# Side-chain changes in a minibinder against a Streptomyces cupin

The binder covered a surface of the Streptomyces cupin type-2 domain-containing protein where strands and loops meet a short helical segment. Histidines, a methionine, prolines, aliphatic side chains and a tryptophan made this a largely nonpolar patch with a few hydrogen-bonding sites. All structures here were modelled, so every effect on binding is a prediction, not a measurement.

Target sequence: MPVIRTSEAVTHEMHGARFVSYATTRTGSKELCAWRGEIPAGTKAPVHTVSREEILHLLDGELLITLDGRTDRIAAGDTVVVNPGATLRIENPTDRTAVTWVTTSTGLEAELADGTRIAPPWAQ

Starting binder: GAEEERNLDEASRAAKLAEAEAEEARQANGGRPVPARKLNFTFFLYVYIAFWYLDNLVDPRNPGAQEVRRRLLALLQ

Predicted complex (target, then binder):
């Protein structure tokens, strides 16, 4: 089983956000993907549903999580379980970067409000 | 092939979503274009996804890829 060193992870960076992919089918995982997400201050991500179960663990900072229309503020150490088909929005209303660890099944797609499906690069 | 066509479709869908974000911003700005640097996180997310698919999973000589890239570059002005 491969060890994925930090230097070998694939970084996806846009607008101050970073998604660092460690485990994907391209790096030897069979069923799961895992990435570190850095969510900059002020971020409002789009509302979406995911096709696979997603587990988000907050490593540092705070996030505002809206799950099936219910909003919660989470702190470092908290974990969010997102079931397939649930609607999710992630926001960072604070003035500092939040750091997450996310695990999901391979083949995850996000469905947006207009029905468009997108396969995120960090899960590929 | 079918895999490349699917990947081009992913890029095209992401580009259309980025265009929709820019259009929404233009409408909120009294009908005047909003410079790309002032657009929101969601816009940049969709632009990144589109370019990633084009740059990594589609032949750059594909005419459809060239069209999607042209549209993305226009959005970033």
């Amino acid at each position: 089983m491969p060890v994925i060193r930090t230097s070998e992870a694939v970084t996806h960076e846009m607008h101050g956000a970073r998604f660092v992919s460690y485990a994907t089918t391209r790096t030897g995982s069979k069923e799961l993907c895992a990435w570190r997400g850095e969510i900059p201050a002020g971020t409002k991500a789009p509302v979406h549903t995911v096709s696979r179960e997603e587990i988000l663990h907050l490593l540092d900072g705070e996030l505002l999580i809206t799950l099936d229309g219910r909003t919660d503020r989470i702190a470092a150490g908290d974990t969010v379980v997102v079931n397939p088909g649930a609607t999710l929005r992630i926001e960072n209303p604070t003035d500092r970067t939040a750091v997450t660890w996310v695990t999901t099944s391979t083949g995850l797609e996000a469905e947006l409000a207009d029905g468009t499906r997108i396969a995120p690069p960090w899960a590929q | 092939g079918a895999e490349e066509e699917r990947n081009l479709d992913e890029a095209s869908r992401a580009a259309k979503l980025a265009e929709a974000e820019a259009e929404e911003a233009r409408q909120a700005n009294g009908g005047r274009p909003v410079p790309a640097r002032k657009l929101n996180f969601t816009f940049f997310l969709y632009v990144y996804i589109a370019f990633w698919y084009l740059d990594n999973l589609v032949d750059p000589r594909n005419p459809g890829a060239q069209e999607v890239r042209r549209r993305l570059l226009a959005l970033l002005q």

The binder's first helix lay along target residues L112 to A119. Its second helix presented a row of mostly hydrophobic side chains, from F41 to Y53, to the area around target H12, M14, P46 and P121. Each step mutated the template, meaning the best binder so far.

## 1. F41Y/L57P

F41Y/L57P came out far behind the start in the prediction. Binder F41 had rested against target H15, A17, T43 and A45, while loop residue L57 only grazed target R26. The variant could not be placed reliably, so contacts could not show whether the added hydroxyl or proline's restricted backbone was responsible.

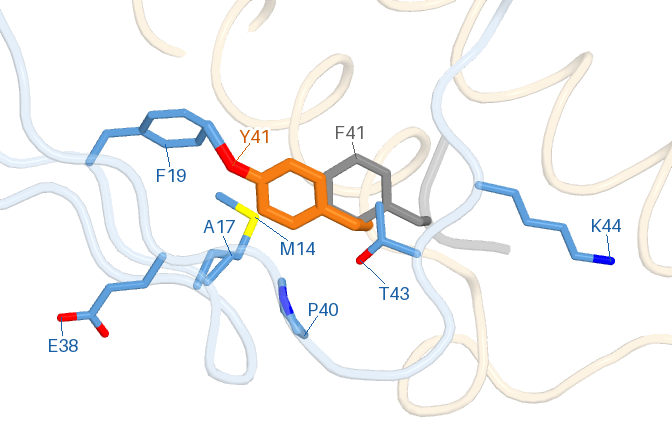
F41Y near target M14, A17 and T43, with the old side chain gray, the new one orange and target residues blue. These views use one predicted model apiece and draw its polar contacts as dashes; the text goes by what most predictions agree on, which may be fewer bonds.

## 2. R13W/T42W/W52S

The prediction put R13W/T42W/W52S far behind, with no dependable pose. In the template, R13 hydrogen-bonded to the backbone of target R117, T42 met target P46, and W52 covered target H12, P121 and Q124. The new tryptophans may have crowded the interface, or serine may have left too much of it uncovered.

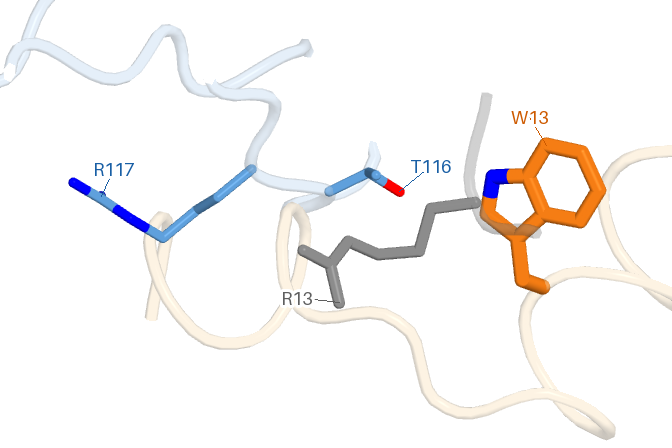
R13W beside target T116 and R117, with the variant laid onto the template's pose.

## 3. L17N/F44N/W52V

L17N/F44N/W52V also fell far behind in the prediction. Binder L17 had nestled among target L112, T116 and I118, and binder F44 had leaned on target H15. Small, polar asparagines would be expected to replace that packing poorly, and valine lacks the reach of tryptophan, but the new arrangement was too uncertain to check.

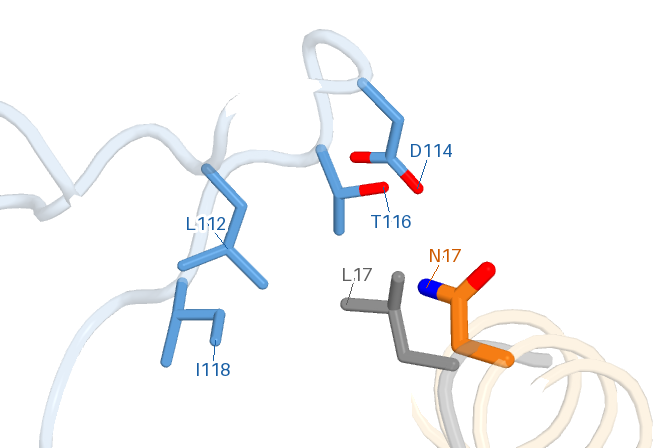
L17N among target L112, D114, T116 and I118.

## 4. L39F/Y46N

With L39F/Y46N, the design landed far behind in the prediction, and the start remained the template. Binder L39 had only brushed target H15, whereas binder Y46 had lain against target L112. Losing that aromatic cover was a plausible cost, though no trustworthy complex emerged and the larger loop residue could have contributed.

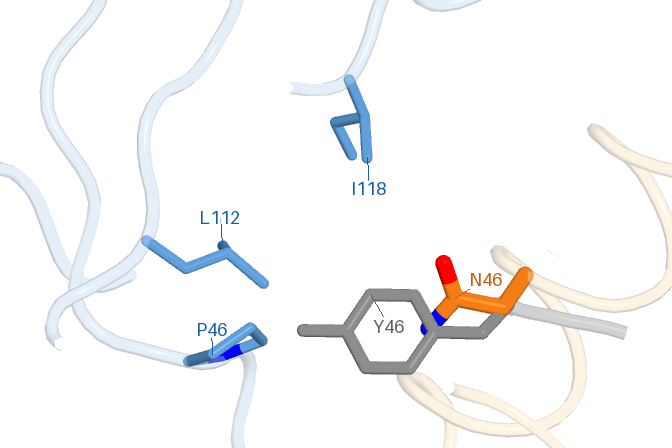
Y46N near target P46, L112 and I118.

## 5. A14L/L17V

A14L/L17V came out ahead in the prediction and became the template. Binder L14 lightly reached target T116 and I118, where alanine had skimmed only I118. Binder V17 gave up leucine's packing and kept just a faint contact with target T116.

Elsewhere, binder F41 gained target P46, binder W52 lost target H12, and binder E10 no longer sat close to the similarly charged target E109. The benefit may therefore have come from a small reseating of the binder, including less charge repulsion.

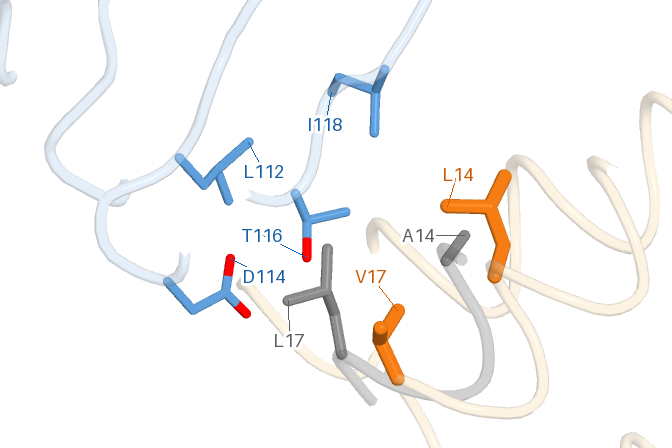
A14L and L17V facing target L112, D114, T116 and I118.

## 6. L14S/Y48T

L14S/Y48T trailed far behind the new template in the prediction and had no credible placement. Binder Y48 had hydrogen-bonded to target H12 while its ring fitted against H12, M14 and P121. Threonine keeps a hydroxyl but is probably too short for either job. Serine also removed the binder's nonpolar reach toward target I118, so the cost could have been shared.

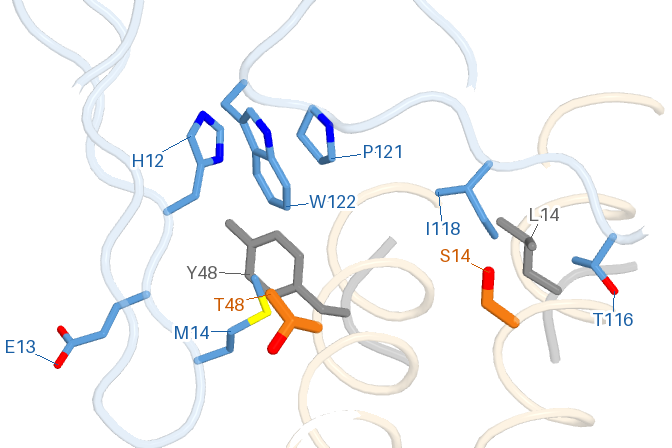
Y48T and L14S with target H12, M14, T116, I118 and P121.

## 7. F41N/I49L

The prediction left F41N/I49L far behind. The template's F41 spanned target M14, H15, T43, A45 and P46, and its I49 sat on target I118 and P121. Asparagine offers little nonpolar surface for so broad a site, while leucine keeps isoleucine's size but branches differently. Neither effect was isolated, and the pose was unresolved.

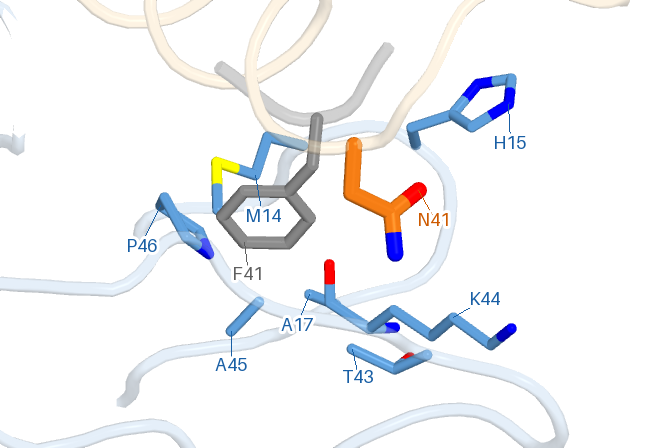
F41N beside target M14, H15, T43, A45 and P46.

## 8. R13Y/T42I

R13Y/T42I finished far behind in the prediction, again without a reliable complex. Binder R13 had donated a hydrogen bond to the backbone of target R117, and binder T42 had lightly met target P46 and L112. A rigid ring may have suited that strand less than flexible arginine, or isoleucine may have been too bulky beside the proline.

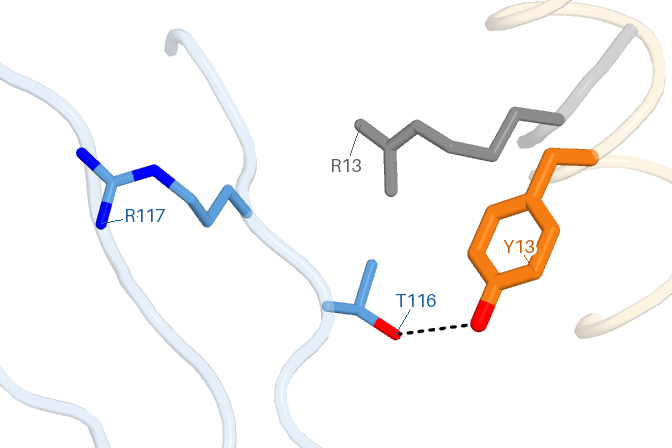
R13Y next to target T116 and R117.

## 9. L45F/L57Y

L45F/L57Y came out behind in the prediction. Binder F45 kept leucine's contacts with target M14 and W122 but exchanged I118 for P46, and binder Y57 grazed target Q124 instead of R26. Binder W52 regained target H12, while binder F41 lost target H15. The larger ring seemed to fit at the price of shifting its neighbors, though Y57 could also have played a part.

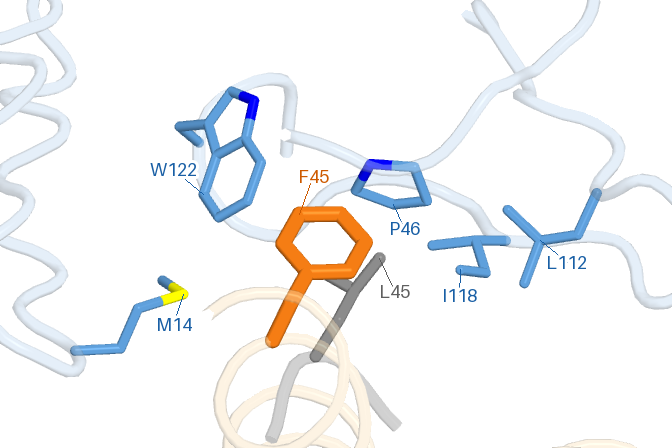
L45F among target M14, P46, L112, I118 and W122.

## 10. L14V/W52V/L57D

For L14V/W52V/L57D, the predicted result was far behind the template, with no settled binding mode. Of the replaced binder residues, only W52 had made substantial contact, with target P121 and Q124. Aromatic faces pair well with proline rings, which made the missing indole a reasonable suspect, although a shorter side chain at 14 and a new charge at 57 came with it.

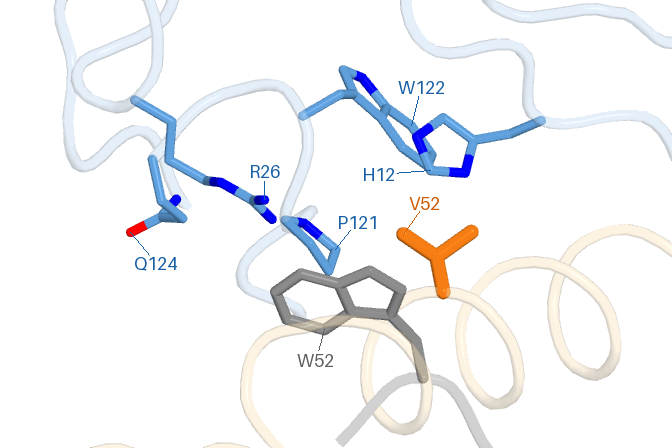
W52V near target H12, P121, W122 and Q124.

## 11. V17N/N40Y/Y53F

V17N/N40Y/Y53F ended far behind in the prediction. Binder N17 turned a faint contact with target T116 into a hydrogen bond, and binder F53 settled onto target A119, which tyrosine had only skimmed. Binder Y40 found no steady partner, whereas asparagine had brushed target H15. These contacts did not explain so large a setback.

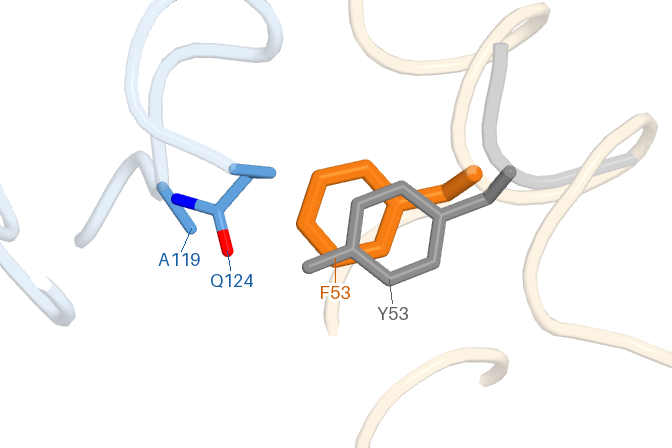
Y53F beside target A119 and Q124.

## 12. F41V/Y48I

The prediction placed F41V/Y48I far behind and gave it no convincing pose. Short, branched side chains replaced the binder rings that had reached target T43, A45 and P46 on one side and H12 and P121 on the other. The hydroxyl that bonded to target H12 went too. Hydrophobicity alone was apparently insufficient at one or both positions.

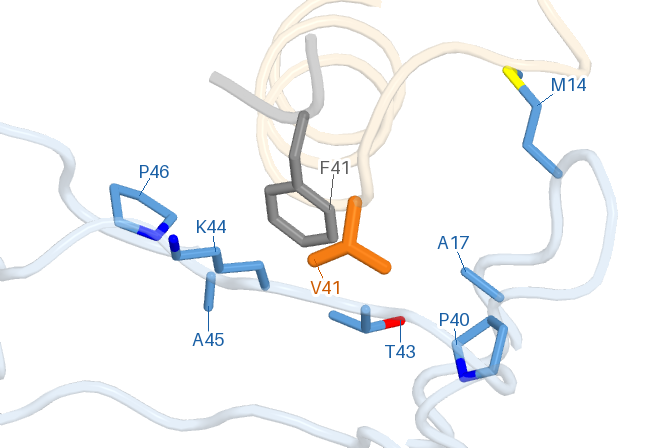
F41V near target M14, A17, T43, A45 and P46.

## 13. V17I/W52R

V17I/W52R likewise came out far behind in the prediction. Isoleucine added just a carbon to the binder near target T116, whereas arginine put a flexible, charged chain where the indole had covered target P121 and Q124. The latter seemed the likelier cause, but the variant's position was too uncertain to tell.

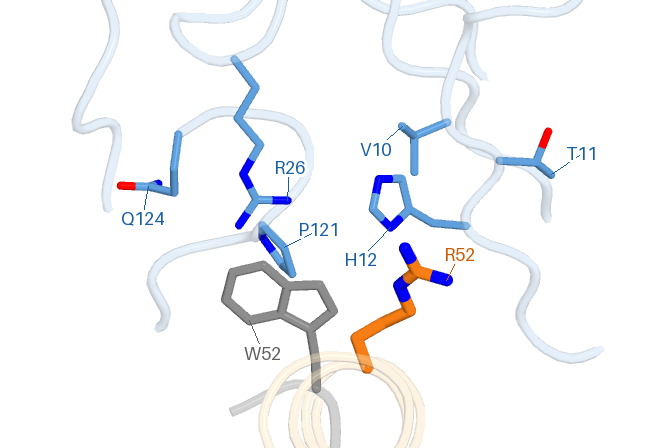
W52R with target H12, R26, P121 and Q124.

## 14. F41Y/I49V

F41Y/I49V moved ahead in the prediction, and both mutations were carried forward. Binder Y41 retained target M14, H15, A45 and P46 but lost T43, and the smaller V49 kept target P121 while releasing I118. Binder L45 traded target W122 for L112, and binder Y48 picked up W122.

Trimming position 49 may have let the helix settle differently, though neither mutation could be credited alone. Since tyrosine was acceptable here, L57P became the likelier culprit in step 1, albeit on a different template.

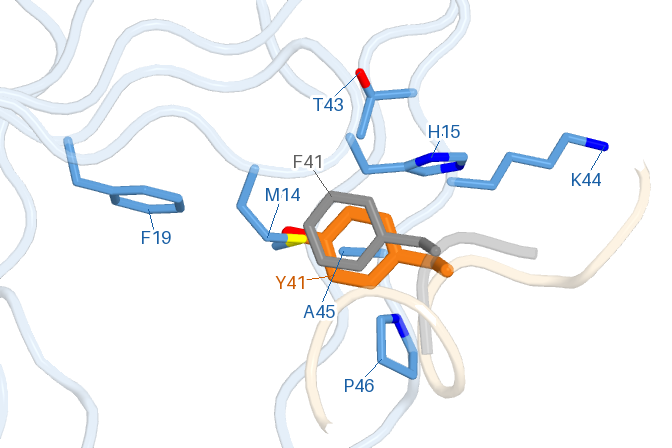
F41Y against target M14, H15, T43, A45 and P46.

## 15. E10T/V17L/T42A

E10T/V17L/T42A came out ahead in the prediction and replaced the template. Binder L17 reached target L112 and D114, where valine had only grazed T116. Binder A42 sat more snugly on target P46 than threonine had, and T10 removed a negative charge while lightly contacting target T116, R117 and I118.

Binder R13 exchanged its backbone hydrogen bond for packing against target T116, binder L14 closed onto target I118, and binder Y41 swapped target M14 for A17. Binder E21 also no longer lay near the like-charged target D114. Closer packing and less repulsion plausibly contributed together.

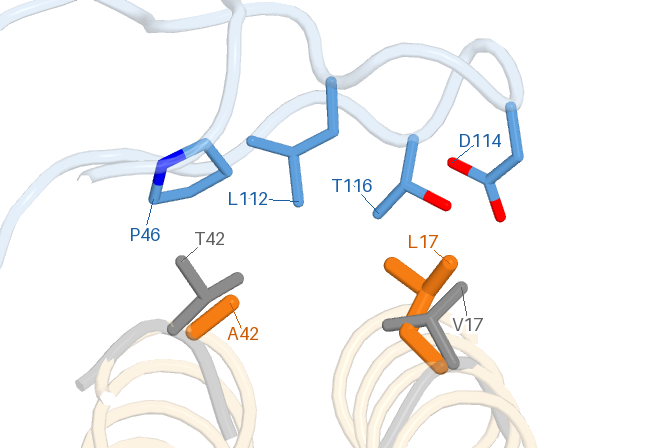
V17L and T42A with target P46, L112, D114 and T116, with the old binder laid onto the new pose.

## 16. Y41F/F44W/R69L

Y41F/F44W/R69L came out about level in the prediction, so the template was kept. Binder F41 held tyrosine's contacts and added target M14. Binder W44 stayed against target H15 and added a hydrogen bond to it, while binder position 69 had no steady target contact before or after. The extra interactions brought no clear net benefit.

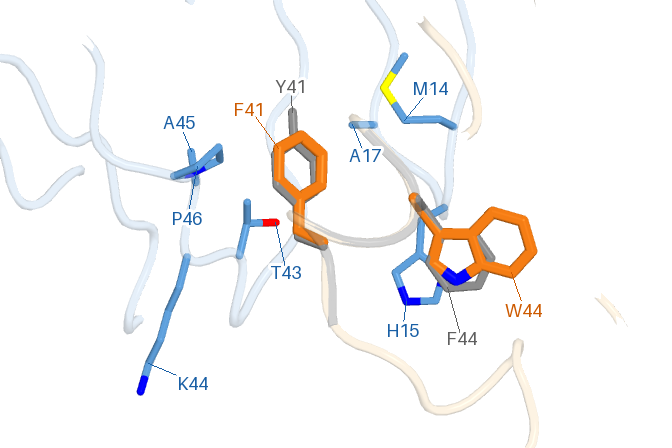
Y41F and F44W near target M14, H15, A17, T43 and P46.

## The best design and what the target favors

The design from step 15 ranked highest, far ahead of the start in the prediction and with a confidently modelled interface. It carried E10T/A14L/F41Y/T42A/I49V, with position 17 back at leucine.

Final binder: GAEEERNLDTASRLAKLAEAEAEEARQANGGRPVPARKLNYAFFLYVYVAFWYLDNLVDPRNPGAQEVRRRLLALLQ

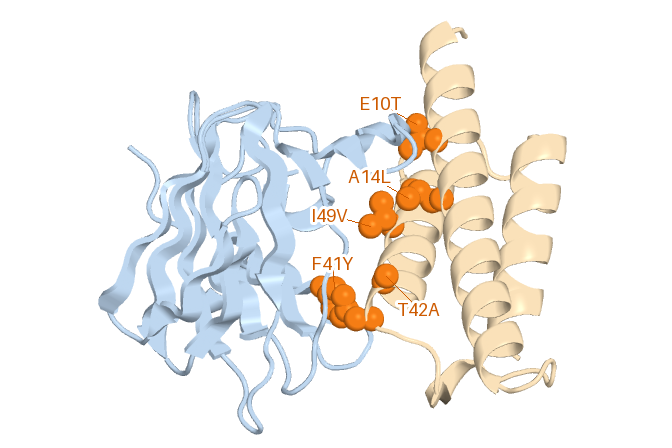
The final complex, with the target pale blue, the binder pale orange and side chains that differ from the start as orange spheres.

The predictions favored an aromatic face on the binder's second helix: tyrosine or phenylalanine at 41 beside target A45 and P46, Y48 bonded to target H12, and W52 over target P121 and Q124. Phenylalanine or tryptophan at 44 covered target H15, Y46 met target P46 and L112, and Y53 bonded to the backbone of target A119. Between the rings, smaller nonpolar residues were favored: alanine at 42, leucine at 45 and valine at 49. On the first helix, the preferred set was R13, L14 and L17 along target L112 to I118, with neutral threonine at 10.

The predictions disfavored variants that removed the rings at binder positions 41, 44, 46, 48 or 52, enlarged 42 or 45, or made 14 or 17 polar. Keeping binder acids away from target E109 and D114 also accompanied gains. Because mutations always came in groups, each single-position preference remains an inference.